# Designing a minibinder for the GFA enzyme

The surface this binder covers is a patch of strands and neighbouring loops, with a helix at its edge, on bacterial glutathione-dependent formaldehyde-activating enzyme (GFA). The binder is a helical chain of 67 residues.

Target sequence, possibly one domain of the protein: MRYVGSCLCGKVTFEVVGDFEHFYLCHCEHCRKDTGSAHAANLFSSSASLNWLSGESLVKVFDYKSSGHIKSFCTDCGSALPNIQMEGKLIVVPAGCLDVDVPLRPQGHIFCANRANWDDSLESVPGFDQLPE

Starting binder: QSLEELMDEFEDIIENGDFSEHEIFFARFIFFIFILEYIHHHGHGEDEERVKEIARALIRRLRRKQQ

Computed backbone of the complex, before any changes:
Amino acid sequence: MRYVGSCLCGKVTFEVVGDFEHFYLCHCEHCRKDTGSAHAANLFSSSASLNWLSGESLVKVFDYKSSGHIKSFCTDCGSALPNIQMEGKLIVVPAGCLDVDVPLRPQGHIFCANRANWDDSLESVPGFDQLPE
Amino acid sequence: QSLEELMDEFEDIIENGDFSEHEIFFARFIFFIFILEYIHHHGHGEDEERVKEIARALIRRLRRKQQ
């Protein structure tokens, strides 16, 4: 399988060639701060390869060593990008940076004990197809 | 070095190290994911060696932090 993706501004483009083995939604405090949202949505592969197609020089890796948290992002637009961990043996891909559909569904929510108070029961919050009336 | 020996080494490092709750959870999560993948695929030789490589990389990362 080949999955193409990009940063928000489009200057960084990449491909992931292979298969994702896991998909988890992480609600821990670091993931919430990283994303500015309820959770990170991460795809994992130990067998795929990550290739930067353009803009690799704009990719910055922040390694928050006191926590073990790693974030890759575009320095021009700030949006999240894939990162490589475990000495190149693990690829972690924020699902939102992919430009194509993924056949994997999230396997679960993790670190739910650390959910933001407003993340509780989100499915009960009204949905609108567009802006609310 | 067997997968079981790597698992024992990993647990020893986690129990005796000075790691944050997030670091411990992430480390256990990564180890758990790849162990389950290995067991699910019945321990194929190529998959076993890939899982061991990830375990060794994780162990080295944890040990490096303790220095």
């Amino acid at each position: 399988m080949r999955y193409v993706g990009s940063c928000l501004c489009g200057k960084v483009t990449f491909e992931v060639v292979g298969d994702f083995e896991h998909f988890y939604l992480c609600h821990c405090e670091h993931c919430r701060k990283d994303t500015g949202s309820a959770h990170a949505a991460n795809l994992f592969s130990s067998s795929a390869s990550l290739n930067w197609l353009s803009g690799e020089s704009l990719v910055k890796v922040f390694d928050y060593k006191s926590s073990g948290h790693i974030k890759s992002f575009c320095t021009d637009c700030g949006s999240a990008l894939p990162n490589i961990q475990m000495e190149g043996k693990l690829i972690v891909v924020p699902a939102g940076c992919l430009d194509v559909d993924v056949p994997l569904r999230p396997q679960g929510h993790i670190f739910c004990a650390n959910r933001a108070n407003w993340d509780d029961s989100l499915e009960s919050v009204p949905g609108f197809d567009q802006l609310p009336e | 070095q067997s997968l079981e020996e790597l698992m024992d080494e990993f647990e020893d490092i986690i129990e005796n190290g000075d790691f944050s709750e997030h670091e411990i959870f992430f480390a256990r999560f990564i180890f758990f994911i790849f162990i389950l993948e290995y067991i699910h695929h019945h321990g194929h030789g190529e998959d076993e060696e890939r899982v061991k490589e990830i375990a060794r990389a994780l162990i080295r990362r944890l040990r490096r932090k303790q220095q």

Binder helix 2 lies across target Y24, F44, L90 and I110, while helix 3 runs past target M86, E87 and K89. All structures and binding effects here are computed, not measured. Each step alters the current lead, the best design so far. Changes come in groups, so any one change's contribution is an inference.

## Step 1: F34→I / E37→N

How do these helix 2 changes affect the starting design?

Prediction: They are predicted to weaken binding. Binder F34 rests against target S46 and L90, and binder E37 grazes target H22. The variant cannot be placed reliably, but isoleucine may cover less surface than the ring. The starting design remains the current lead.

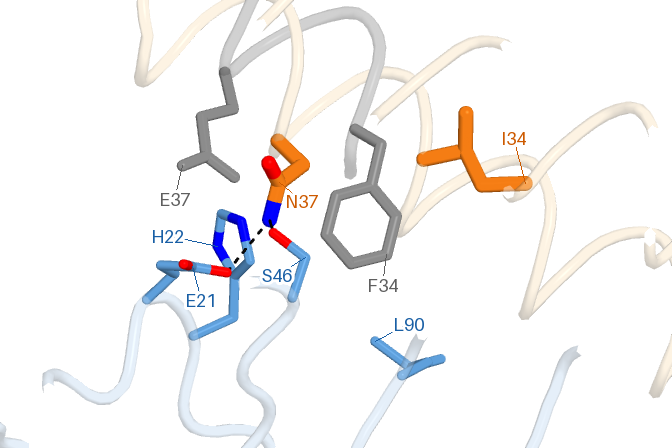
Binder F34→I / E37→N near target E21, H22, S46 and L90, with old side chains gray, new ones orange and target residues blue. Dashes in these pictures mark polar contacts in a single prediction; the text goes by what most predictions agree on, which may be fewer bonds.

## Step 2: G45→P / I54→L / K65→L

What do a proline and two leucines do in helix 3?

Prediction: They are predicted to boost binding, and this becomes the current lead. Binder L54 keeps isoleucine's contact with target K89 and adds M86, perhaps because its branching fits better. Binder P45, like the glycine, makes no steady contact, and binder L65 loses a hydrogen bond to the backbone of target K65. Elsewhere, binder F26 gains target M86, and binder F34 gains target E21 and S45.

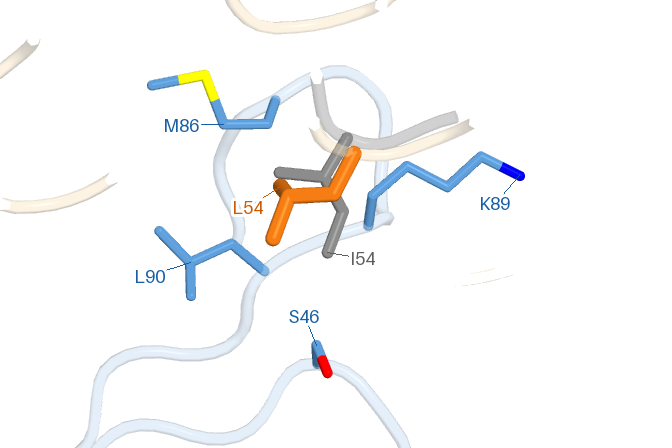
Binder I54→L beside target M86 and K89.

## Step 3: E23→R / F29→K / L54→D

What follows from reversing one charge and adding two others?

Prediction: The predicted effect is strongly negative. In the current lead, binder E23 meets target S67, binder F29 meets target Y24, F44 and I110, and binder L54 meets target M86 and K89. No dependable complex emerges, plausibly because burying charges is costly.

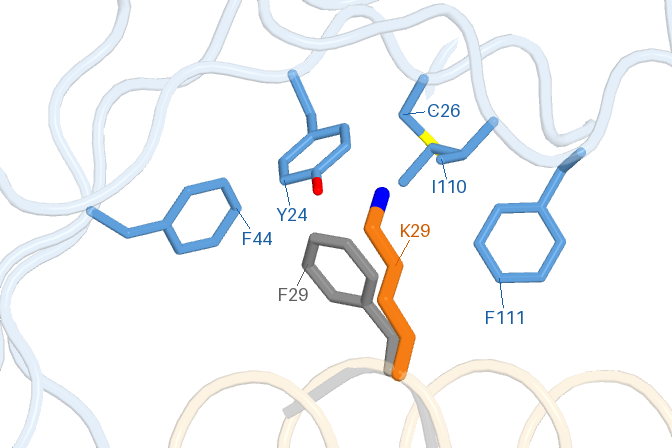
Binder F29→K, laid onto the earlier pose, near target Y24, F44 and I110.

## Step 4: F29→Y / E37→R

How does helix 2 fare with an added hydroxyl and a reversed charge?

Prediction: The variant underperforms in silico, and its placement is uncertain. The hydroxyl may not suit the hydrophobic patch around target F44, though arginine near target H22 could also contribute.

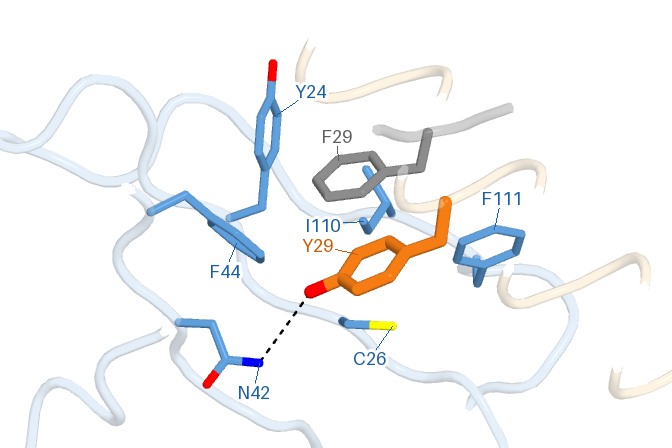
Binder F29→Y among target Y24, F44 and I110.

## Step 5: E37→H / R50→Y / L54→F

What happens with three new rings?

Prediction: They are predicted to diminish binding sharply. Binder R50 touches target S47 in the current lead, and the variant's contacts are unresolved. Phenylalanine may be too bulky for leucine's place by target M86 and K89.

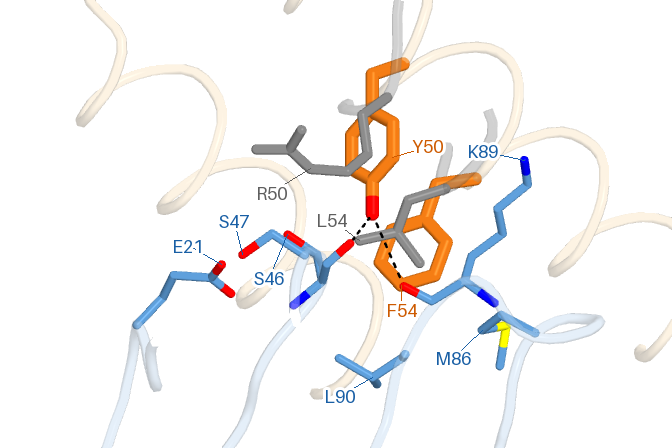
Binder R50→Y / L54→F near target S47, M86 and K89.

## Step 6: H22→F / F34→E

Does it matter where helix 2 carries a phenylalanine?

Prediction: This variant is far inferior by the score, with no reliable binding mode. Phenylalanine cannot make the side-chain hydrogen bonds open to binder H22, which bonds to the backbone of target S67. Glutamate at binder 34 would bring charge close to target F44, L90 and the like-charged E21.

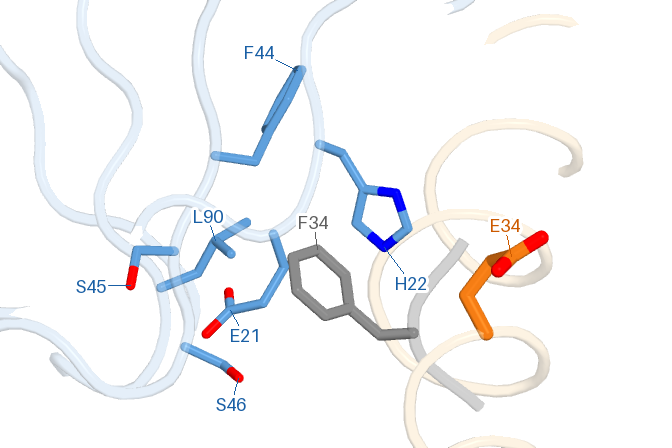
Binder F34→E beside target E21, F44 and L90.

## Step 7: H22→L / F25→Y

What comes of changing the early part of helix 2?

Prediction: The predicted effect is negative. Binder L22 keeps target H30 and reaches C28 and F111, but gives up target H69 and the S67 hydrogen bond. Binder Y25 meets target F111 as before, while binder I30 loses target F44. The losses seem to outweigh the new packing.

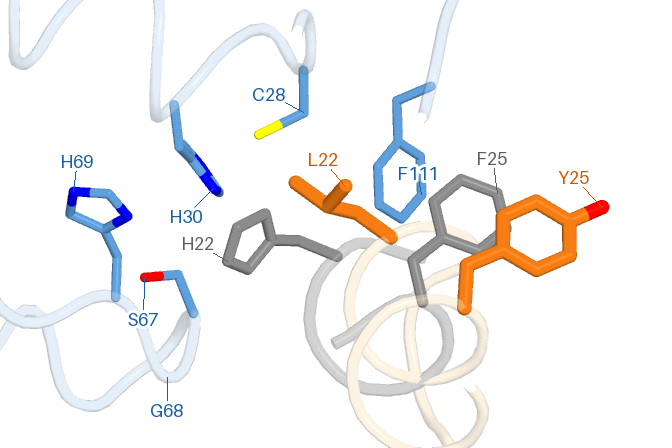
Binder H22→L / F25→Y near target H30, S67, H69 and F111.

## Step 8: F34→R / R50→T

What if helix 2 gains an arginine and helix 3 gives one up?

Prediction: The pair is predicted to weaken binding greatly. The new contacts are uncertain, but arginine probably replaces the ring poorly against target F44 and L90, and threonine may fall short of target S47.

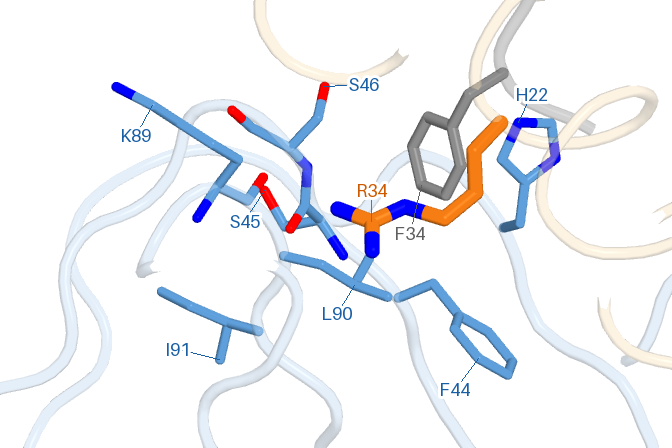
Binder F34→R, laid onto the earlier pose, near target F44, S46 and L90.

## Step 9: I33→W / A57→G

How does enlarging one residue and shrinking another play out?

Prediction: The design underperforms badly in silico and finds no convincing position. Tryptophan may crowd target H22, Y24 and F44, which surround binder I33. Glycine removes the methyl facing target M86 and E87 and may loosen helix 3.

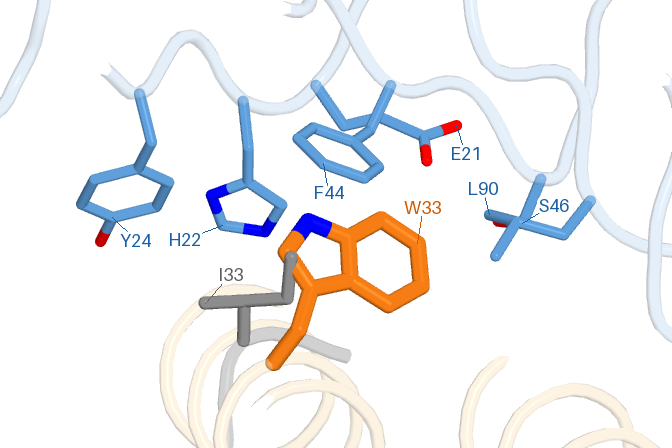
Binder I33→W beside target H22, Y24 and F44.

## Step 10: F29→M / A57→Y / R61→M

What do two methionines and a tyrosine bring?

Prediction: The result is far inferior by the score, and its geometry is unclear. Methionine lacks the ring of binder F29 and the polar tip of binder R61, a residue hydrogen-bonded to the backbone of target G68. Tyrosine may overfill alanine's space by target M86.

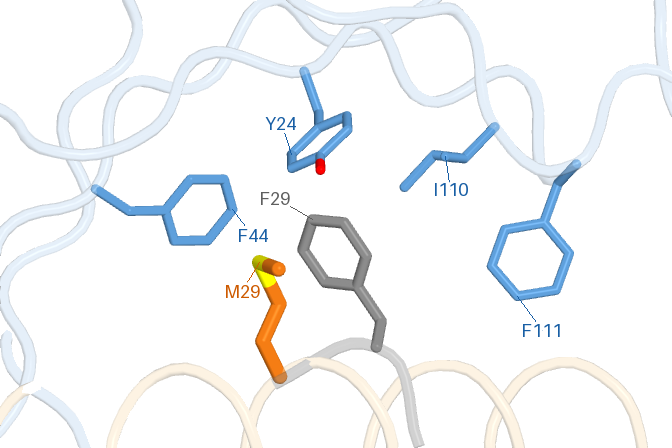
Binder F29→M among target Y24, F44, I110 and F111.

## Step 11: F26→Y / F34→I / L65→M

What is the effect of replacing two phenylalanines and a leucine?

Prediction: The changes are predicted to diminish binding. Beforehand, binder F26 leans on target M86 and binder L65 only brushes target K65; afterwards, no contacts are dependable. F34→I also appears in step 1, making it a suspect.

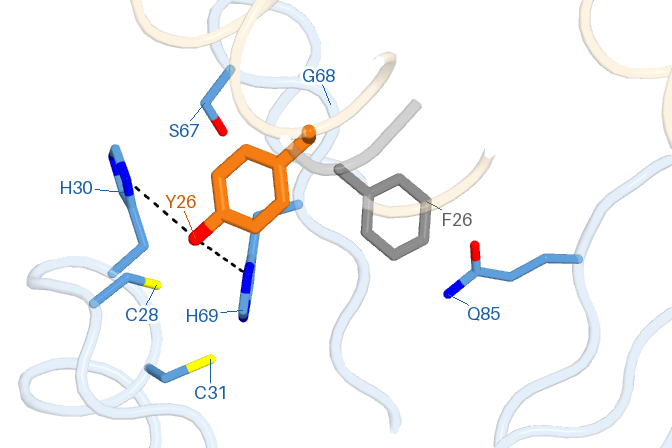
Binder F26→Y near target G68, H69 and Q85.

## Step 12: F29→W / E53→Y

How do larger aromatic residues fare at these positions?

Prediction: Their predicted effect is strongly negative, leaving the complex ill defined. Tryptophan may be too large for the patch at target Y24 and F44, while tyrosine removes a negative charge beside target K89.

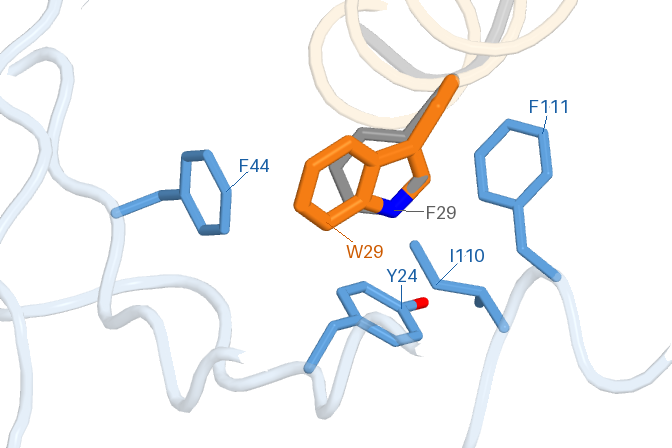
Binder F29→W among target Y24, F44, I110 and F111.

## Step 13: F29→S / E53→K / L58→R

What happens with a serine in helix 2 and more positive charge in helix 3?

Prediction: The variant is inferior by the score. It sits differently, with binder S29 skimming target H22 in place of Y24, F44 and I110. Binder positions 53 and 58 lose steady contact with target K89 and M86, respectively. Lost hydrophobic packing and charge repulsion could explain the shift.

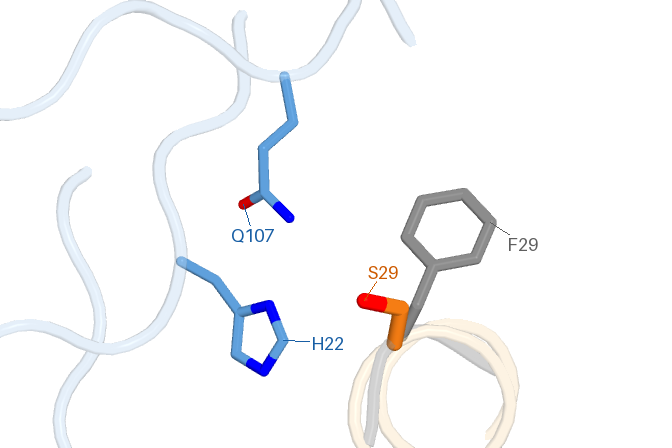
Binder F29→S near target H22 and Q107, with the old binder laid onto the new pose.

## Step 14: F34→Y / R61→W

What do a tyrosine in helix 2 and a tryptophan in helix 3 do?

Prediction: They are predicted to strengthen binding greatly, and this replaces the step 2 design as the current lead. Binder Y34 retains most of the ring's packing and adds hydrogen bonds to target E21 and the backbone of F44, S45 and S46. Its hydroxyl appears to suit this polar rim. Binder W61 still lies against target G68 and M86, without arginine's hydrogen bond. Binder S20 also gains a hydrogen bond to the backbone of target S66.

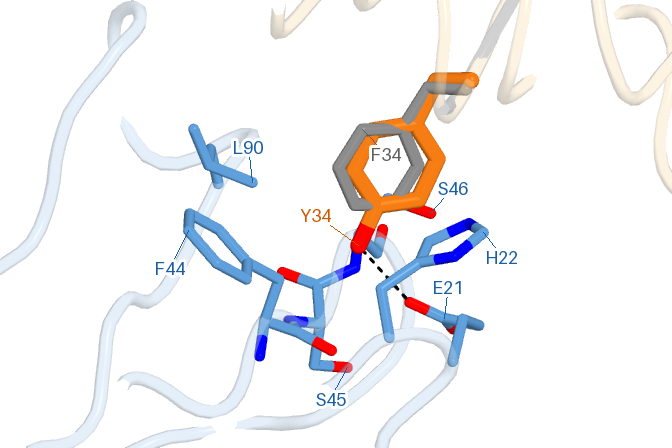
Binder F34→Y beside target E21, F44, S45 and S46.

## Step 15: I30→V / I33→V

How much does one carbon at each of these helix 2 positions matter?

Prediction: The valines underperform in silico. Binder I30 packs against target F44 and L90, whereas valine only grazes target M86 and L90. Binder V33 keeps target H22 and Y24 but loses F44, and binder Y34 loses its bond to target S46. The extra carbons probably fill useful space.

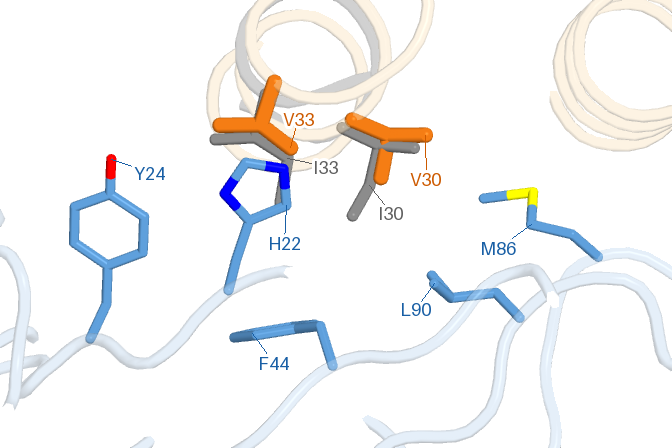
Binder I30→V / I33→V near target Y24, F44 and L90.

## Step 16: F26→Y / F32→H

What follows from making two helix 2 rings more polar?

Prediction: The design is superior by the score and becomes the current lead. Binder Y26 keeps its contacts with target Q85 and M86 and adds a hydrogen bond to Q85. Binder H32 loses phenylalanine's faint contact with target Y24. The new bond may outweigh two other losses: binder S20 to target S66, and binder I33 to target F44. F26→Y also appears in step 11, so a losing group need not condemn each member.

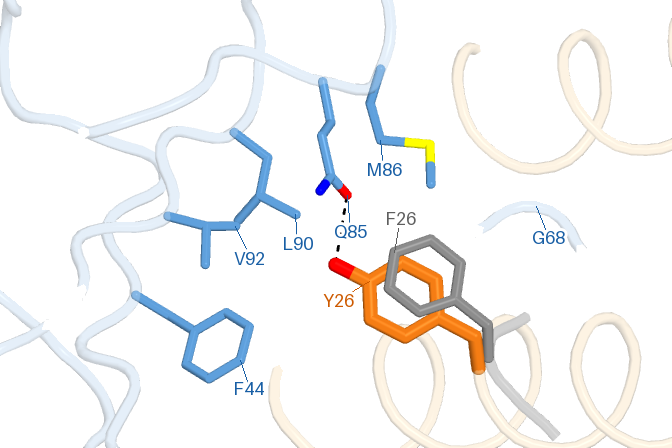
Binder F26→Y beside target Q85 and M86.

## What this target wants

The best design comes from step 16 and is far superior to the start by the score, with a confidently modelled interface. It carries F26→Y / F32→H / F34→Y / G45→P / I54→L / R61→W / K65→L.

Final binder: QSLEELMDEFEDIIENGDFSEHEIFYARFIFHIYILEYIHHHGHPEDEERVKELARALIRWLRRLQQ

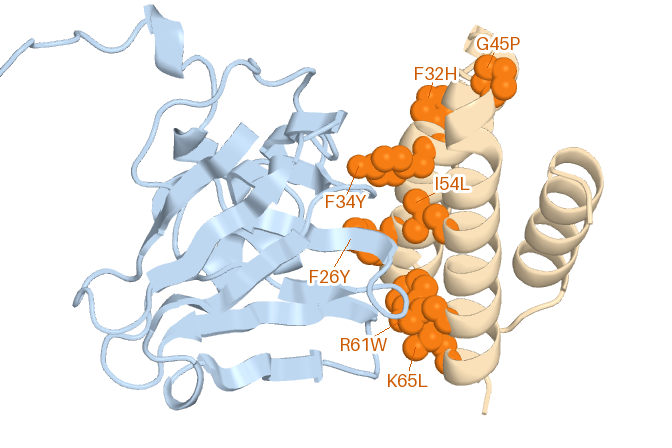
The final complex, with the target pale blue, the binder pale orange and side chains that differ from the start as orange spheres.

The predictions favor a closely fitted hydrophobic centre on binder helix 2, with F29, I30 and I33 covering target Y24, F44, L90 and I110. Around it, they favor rings that also form hydrogen bonds: binder Y34 toward target E21 and the nearby backbone, binder Y26 toward target Q85, and binder H22 toward target S67. On helix 3, binder L54, A57, L58 and W61 gather around target M86, binder E53 meets target K89, and binder R60 and R64 form salt bridges with target E87.

Although no change is tested alone, the predictions argue against replacing binder F29, removing the ring at 34, shortening 30 and 33, adding bulk at 33, 54 or 57, and putting charges into the hydrophobic contacts.